Mutating a nanobody against ribonuclease VapC

Target, bacterial ribonuclease VapC: MLLPDINVWIALAFDSHLHHAAALKWFQTSNDLPLYFCRLTQQGFLRIATNPKAVGADAVTLNNAWSLYDQMLGDDRIVYKDEPKGIEPVWRRLTVDYKFSNKVWSDAYLAAFAIQGSLRLVSFDKGFAKFPDLQSQILS

Starting nanobody, numbered sequentially along the chain: EVQLVESGGGLVQAGGSLRLFCAASGFDIRVYSMAWLRQAPGKRREWVALIRVTGITRYADSVKDRFTISRDNAKNTVSLQMNSLKPEDTAIYFCARVFRKEVDLWGQGTQVTVSS

In silico complex, binder last:
């Protein structure tokens, strides 16, 4: 059971993305199902898909971002998962050694979601390898 | 107005090629899976090719390696390149928009006739 990061979902959904080929190859060869969206990755997907600074001329309207999300879930391998109970103690533990970082909150949340849900996190960001107890797959 | 309009059909000799085009208006094809289906005389409408939003393509076994579905997001069009055409490829070809595994919008169709 897998929890793809926002960057994996965006790379998969936008064929002009630098990492599209890698995301597509991984998606077509992955046997570990389901592939979960969660609230954080859903929200991040919608936000990035509508941001011209992130996706350039491929940025879509808010309505079309919802259509794109719905089309992703049209694949039976892609399922939405609610937040597991007891995530906050794990999330606090993953951030305890950070002094100043406004970026770590979302990455640590997603790592905590994966740990508490017994999921493998999939991302292009090598920084996920630093989180203790996290099972991760880094794509390149 | 939301619509799909096919073009490029016609009469072609067996072994020949045709390219079908589907122009979408009123919506953005980038955020939908798109398909080609066909209906031969006396037969049920069957899927031919599918392109998902991810770019993944699927083909009916009868057309695999001969037909190629593609889309041009800038022109808001979907195309079907048909090579090595056979008389059994004779049909009305329909462009379709797919949502949650169901066709929710059809074009009017374009006739393809392959003579022996």
């Amino acid at each position: 059971m897998l929890l793809p990061d926002i960057n994996v979902w965006i790379a998969l959904a936008f064929d002009s993305h630098l990492h599209h080929a890698a995301a597509l190859k991984w998606f077509q060869t992955s046997n570990d199902l389901p592939l979960y969206f969660c609230r954080l990755t859903q929200q991040g997907f919608l936000r990035i898909a509508t941001n011209p600074k992130a996706v350039g001329a491929d940025a879509v309207t808010l309505n079309n971002a919802w259509s794109l999300y719905d089309q992703m879930l049209g694949d039976d391998r892609i399922v939405y998962k609610d937040e597991p109970k007891g995530i906050e103690p794990v999330w606090r533990r993953l951030t305890v050694d950070y002094k100043f970082s406004n970026k770590v909150w979302s990455d640590a949340y997603l790592a905590a979601f994966a740990i508490q849900g017994s999921l493998r996190l999939v991302s292009f960001d090598k920084g996920f390898a630093k989180f203790p107890d996290l099972q991760s797959q880094i794509l390149s | 107005e939301v619509q799909l309009v096919e073009s490029g059909g016609g009469l072609v000799q067996a072994g020949g090629s045709l390219r079908l085009f589907c122009a979408a208006s009123g919506f953005d094809i980038r955020v939908y899976s798109m398909a080609w289906l066909r209906q031969a005389p006396g037969k049920r409408r069957e899927w031919v090719a599918l392109i998902r939003v991810t770019g993944i393509t699927r083909y009916a076994d009868s057309v695999k390696d001969r037909f190629t579905i593609s889309r041009d997001n800038a022109k808001n069009t979907v195309s079907l390149q048909m090579n090595s055409l056979k008389p059994e490829d004779t049909a009305i070809y329909f462009c379709a928009r797919v949502f949650r595994k169901e066709v929710d919008l059809w074009g009017q169709g374009t006739q393809v006739t392959v003579s022996s």

Every structure and binding effect described here is predicted by computation, not measured.

The first mutant carries R30I in CDR1, where the binder's Arg30 rests against the target's Asp58 and hydrogen bonds to its backbone. It comes out far behind the starting design in the prediction. No reliable binding mode emerges, perhaps because isoleucine lacks arginine's reach and polar tip.

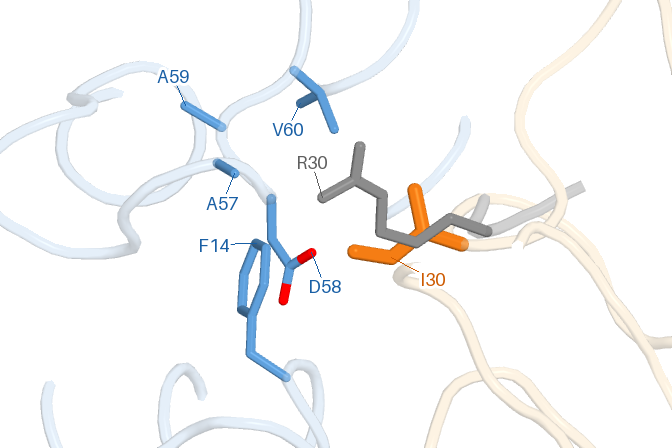
R30I near the target's Phe14, Asp58 and Val60, with the old side chain gray, the new one orange and target residues blue. Here and below, any dashes link polar atoms that lie close in one sampled model; the text goes by what most predictions agree on, which may be fewer bonds.

D28P and V31E also alter CDR1. Asp28 grazes the target's Asn64, while Val31 sits against Asn64, Ser67 and Leu68. The pair is predicted to destabilize the complex severely, leaving the nanobody's placement uncertain. Burying a charge beside Leu68 could be costly, though the two effects are not separated.

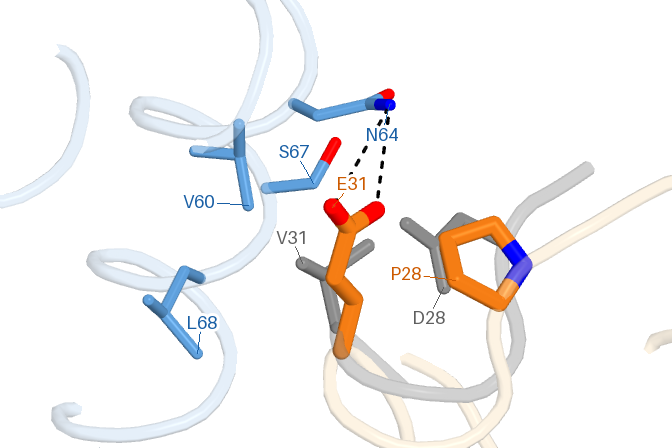
V31E and D28P with the target's Asn64, Ser67 and Leu68.

I56L changes a CDR2 residue lying against the target's Leu24, Phe27 and Gln28. This mutant comes out ahead in the prediction and becomes the working design. Leucine keeps the same partners, so contacts alone do not explain the gain; its different branching may fit this largely nonpolar patch better.

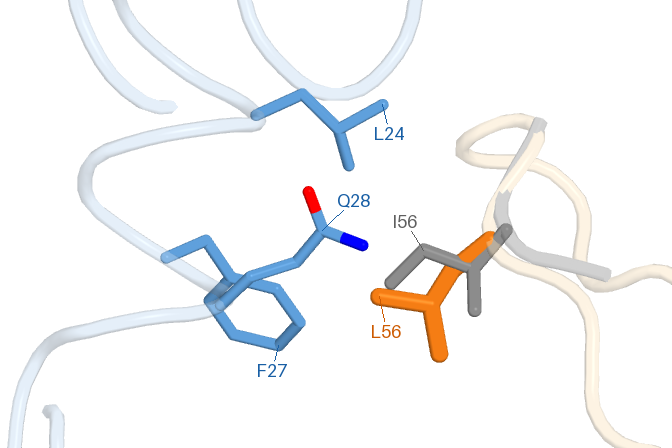
I56L beside the target's Leu24, Phe27 and Gln28.

Y32Q and V98A involve two residues that meet the target's Gln71, Tyr32 by packing and Val98, in CDR3, by a backbone hydrogen bond. The prediction is about level, and neither is kept. Gln32 trades packing for a hydrogen bond to Gln71, and Ala98 retains the backbone bond, which plausibly needs no particular side chain.

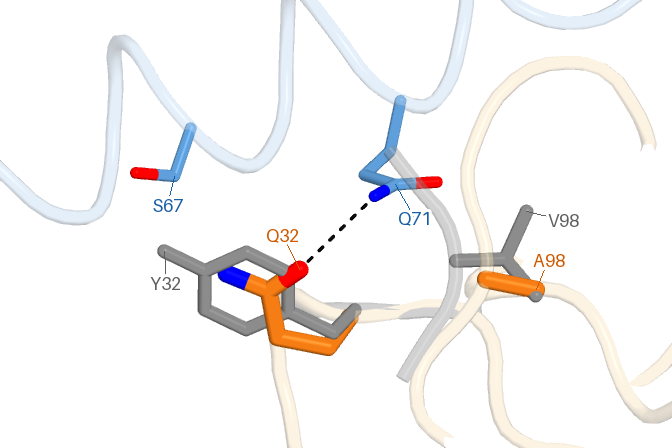
Y32Q and V98A with the target's Ser67 and Gln71.

The next mutant combines T54V with the reversion L56I. Thr54 touches the target's Leu12 and Met72 and makes a backbone hydrogen bond with His20; Leu56 covers Leu24, Phe27 and Gln28. It falls far behind in the prediction, with no dependable model of the complex. Ile56 was tolerated at the start, so suspicion falls on Val54 or the combination.

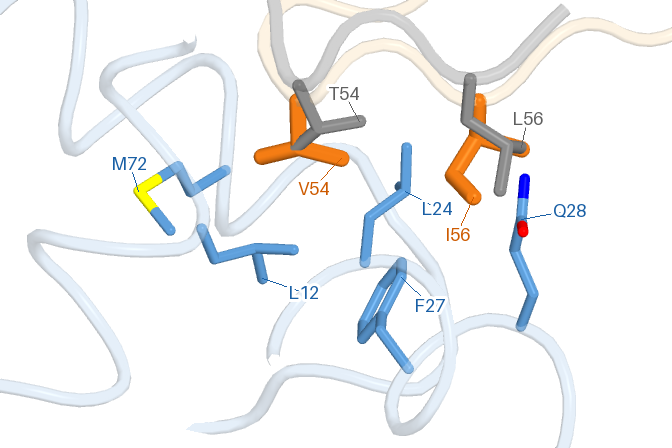
T54V and L56I among the target's Leu12, Leu24, Phe27, Gln28 and Met72.

R30L and V53M replace Arg30, now salt-bridged to the target's Asp58, and Val53, which lies against Leu68 and Gln71. Strong destabilization is predicted, and the nanobody finds no convincing position. Losing the arginine echoes R30I, but the longer methionine might also crowd its site.

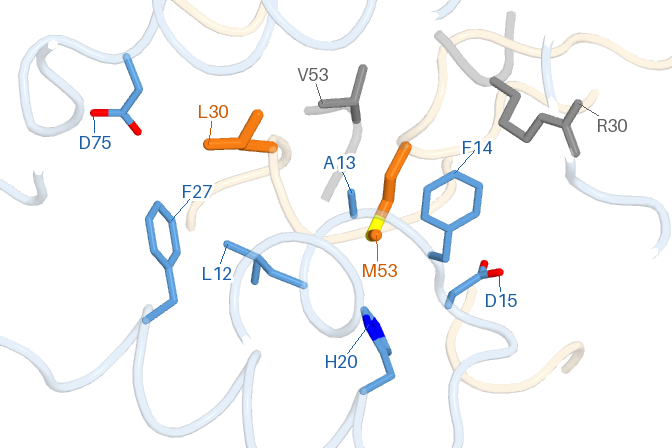
V53M and R30L with target residues including Leu12, Phe14 and Phe27.

S33N replaces a serine that hydrogen bonds to the target's Gln71 through both backbone and side chain, and T54I replaces the threonine by Leu12, Met72 and His20. Together they are predicted to stabilize the complex, and both join the working design. Asn33 keeps the bonds and adds packing on Gln71. Ile54 loses the His20 bond but extends to Phe27. Either may help by filling space more fully.

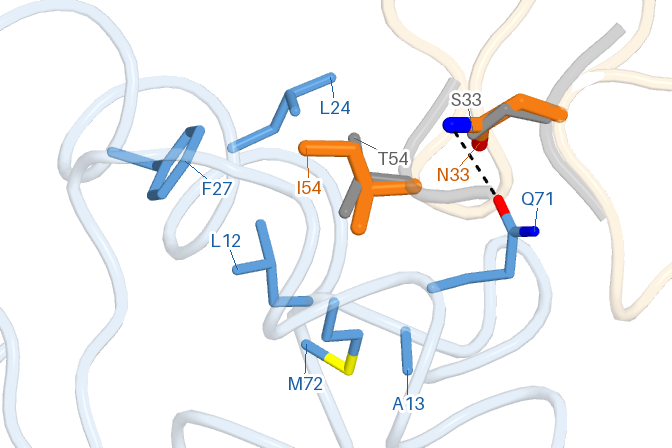
T54I and S33N with the target's Leu12, Phe27, Gln71 and Met72.

Y32W and L56K change Tyr32, now only brushing the target's Ser67 and Gln71, and Leu56, on Leu24, Phe27 and Gln28. The mutant comes out behind in the prediction and is dropped. Trp32 settles against Gln71, but Lys56 holds no lasting contact and the binder's Phe99 leaves Asp70. A charge probably suits the nonpolar patch poorly.

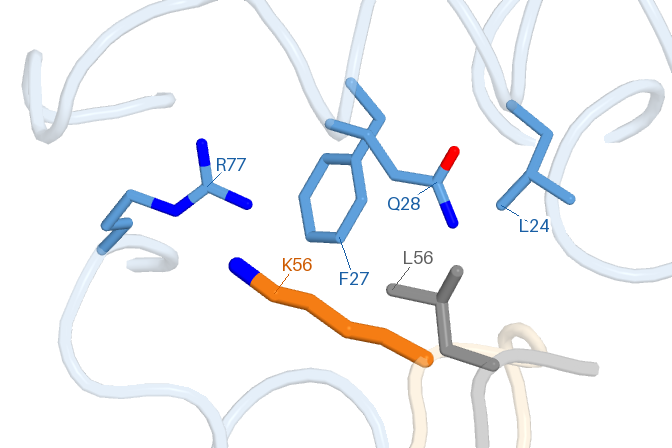
L56K near the target's Leu24, Phe27, Gln28 and Arg77.

K101M replaces the CDR3 lysine that forms a salt bridge with the target's Asp76. Predicted stability hardly moves, so Lys101 stays. Met101 has no persistent partner, and the binder's Phe99 gains packing on Gln71 as Asn33 loses it. The salt bridge seems to contribute little.

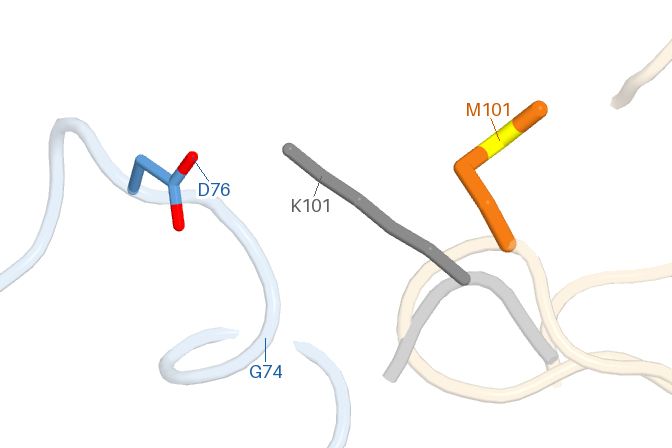
K101M beside the target's Gly74 and Asp76.

D28T and I54R alter Asp28, in faint contact with the target's Asn64, and Ile54, nestled against Leu12, Phe27 and Met72. The prediction puts this mutant far behind, without a trustworthy binding mode. A long, charged arginine among those hydrophobic residues is the likelier cause, although it is not tested alone.

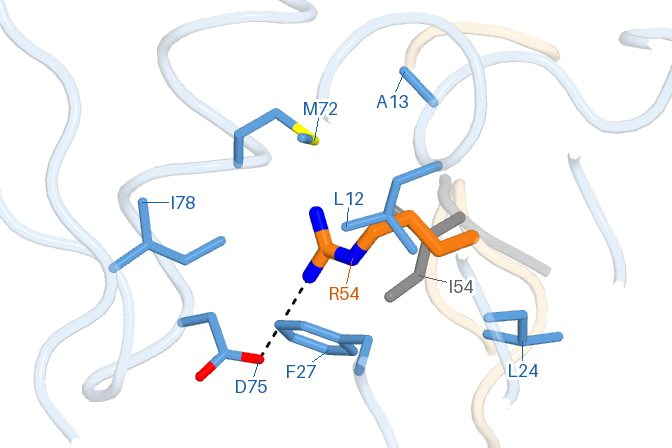
I54R with the target's Leu12, Leu24, Phe27 and Met72.

N33Q lengthens the side chain bonded to the target's Gln71, and L56F puts a ring where leucine meets Leu24, Phe27 and Gln28. The pair is predicted to destabilize the complex greatly, and no clear arrangement results. Both add bulk, so either site may have run out of room.

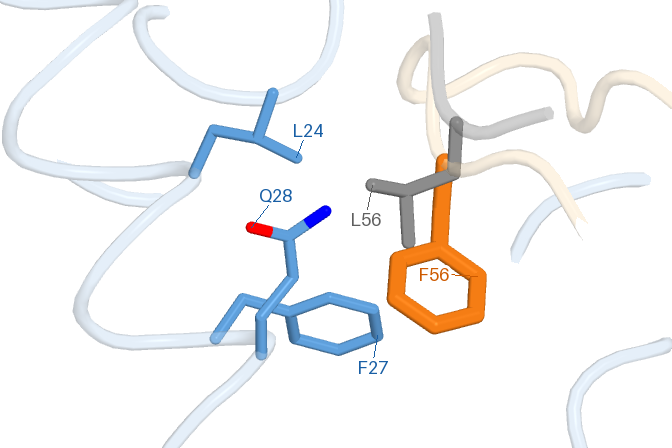
L56F beside the target's Leu24, Phe27 and Gln28.

Y32F removes the hydroxyl from the tyrosine skimming the target's Ser67 and Gln71, while G55S adds a side chain at a CDR2 position with no regular contact. This mutant comes out ahead in the prediction, and both mutations are carried forward. Phe32 packs on Gln71, and Ser55 touches and hydrogen bonds to Asp15. The binder's Phe99 gains Gln71 and its Arg100 gains Gly74, while Leu56 slips off Phe27. A hydroxyl suits Asp15's carboxylate, but the credit cannot be divided.

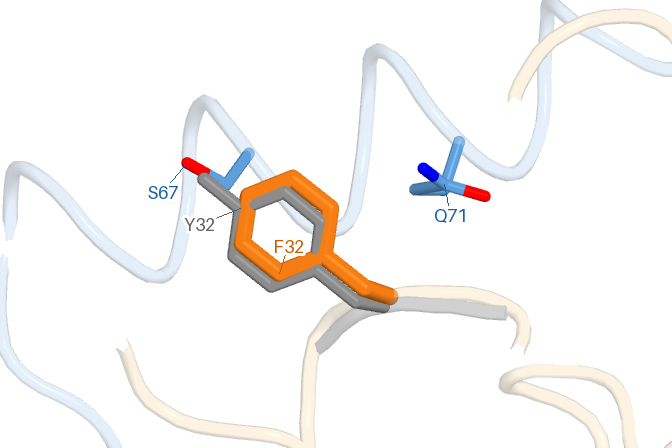
Y32F with the target's Ser67 and Gln71.

D28Y and R30Y replace Asp28, now hydrogen bonded to the target's Asn64, and Arg30, now resting on Val60. A large loss of stability is predicted. Tyr28 only grazes Asn64, Tyr30 has no consistent partner, and the binder's Ile54 loses a contact with Leu24. Stiff rings may be unable to make the contacts of the residues they replace.

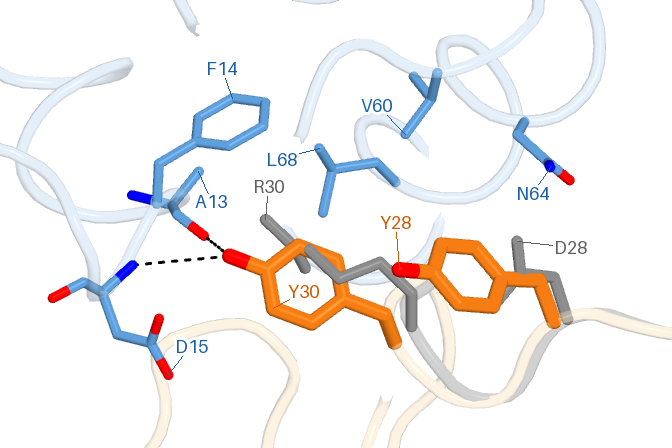
R30Y and D28Y with the target's Phe14, Val60 and Asn64.

L56P replaces the leucine now lying on the target's Leu24 and Gln28. It comes out far behind in the prediction. Pro56 keeps only Gln28, and the binder's Ile54 shifts from Leu24 to Ala13. The binder also loses Arg52's salt bridge to Asp75 and Ser55's hydrogen bond to Asp15. Such widespread change suggests that proline distorts CDR2.

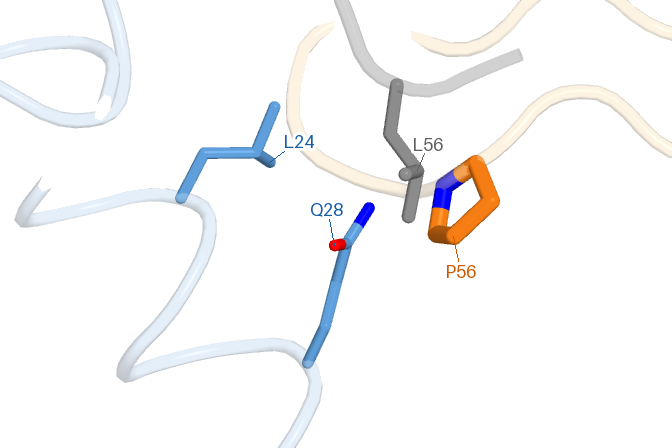
L56P beside the target's Leu24 and Gln28.

T57I changes a CDR2 residue with no sustained target contact, and V98T changes the valine whose backbone bonds to Gln71. The prediction is essentially unchanged, and neither is adopted. Ile57 stays clear of the target and Thr98 keeps the backbone bond. Ile54 loses Leu24 and Lys101 loses Asp76, again suggesting a dispensable salt bridge.

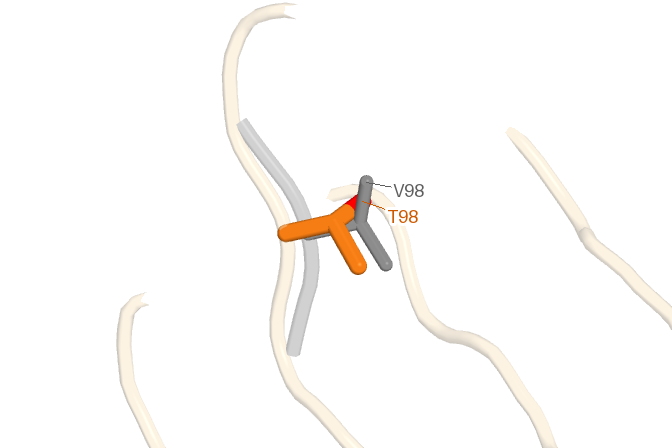
V98T, with no target residue close enough to be drawn.

D28P returns, now paired with R58Y. Asp28 hydrogen bonds to the target's Asn64, and the binder's Arg58 has no steady partner. This mutant ties with the working design in the prediction and is not kept. Pro28 packs on Asn64, Tyr58 remains unengaged, and Arg30 picks up the target's Phe14. Tolerance of proline here points to V31E as the earlier problem, although the background differs.

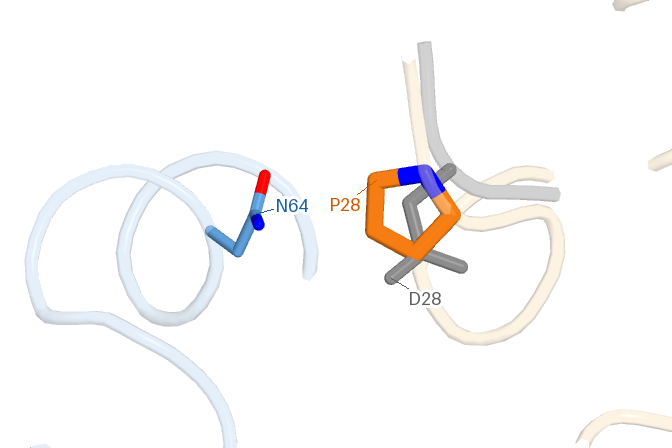
D28P beside the target's Asn64.

The best design overall carries Y32F, S33N, T54I, G55S and I56L. It comes out far ahead of the start in the prediction, with a confidently modelled interface.

Final nanobody: EVQLVESGGGLVQAGGSLRLFCAASGFDIRVFNMAWLRQAPGKRREWVALIRVISLTRYADSVKDRFTISRDNAKNTVSLQMNSLKPEDTAIYFCARVFRKEVDLWGQGTQVTVSS

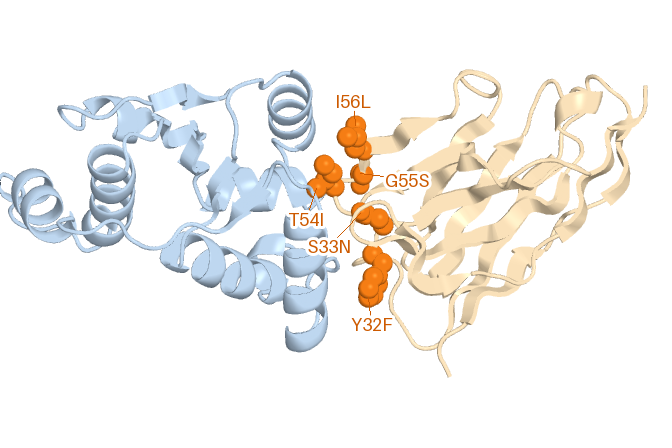
The final complex, with the target pale blue, the binder pale orange and side chains that differ from the start as orange spheres.

Against VapC, the predictions favor a CDR2 that covers the target's Leu12, Leu24 and Phe27 with medium aliphatic side chains, isoleucine at 54 and leucine at 56. Beside them, Ser55 offers a hydroxyl to the target's Asp15 and Arg52 pairs with Asp75. The other focus is the target's Gln71, hydrogen bonded by the binder's Asn33 and the backbone of residue 98, and flanked by Phe32, Val53 and Phe99. The favored design also keeps a small nonpolar Val31 against the target's Leu68, and arginine at 30, since every mutant lacking that arginine falls far behind.

The predictions disfavor proline at 56 and, less certainly because they were tested in pairs, charges at 31, 54 or 56, valine at 54, and extra bulk at 33, 53 or 56. Binder positions 57, 58, 98 and 101 appear tolerant, but the mutations tried there bring no predicted gain.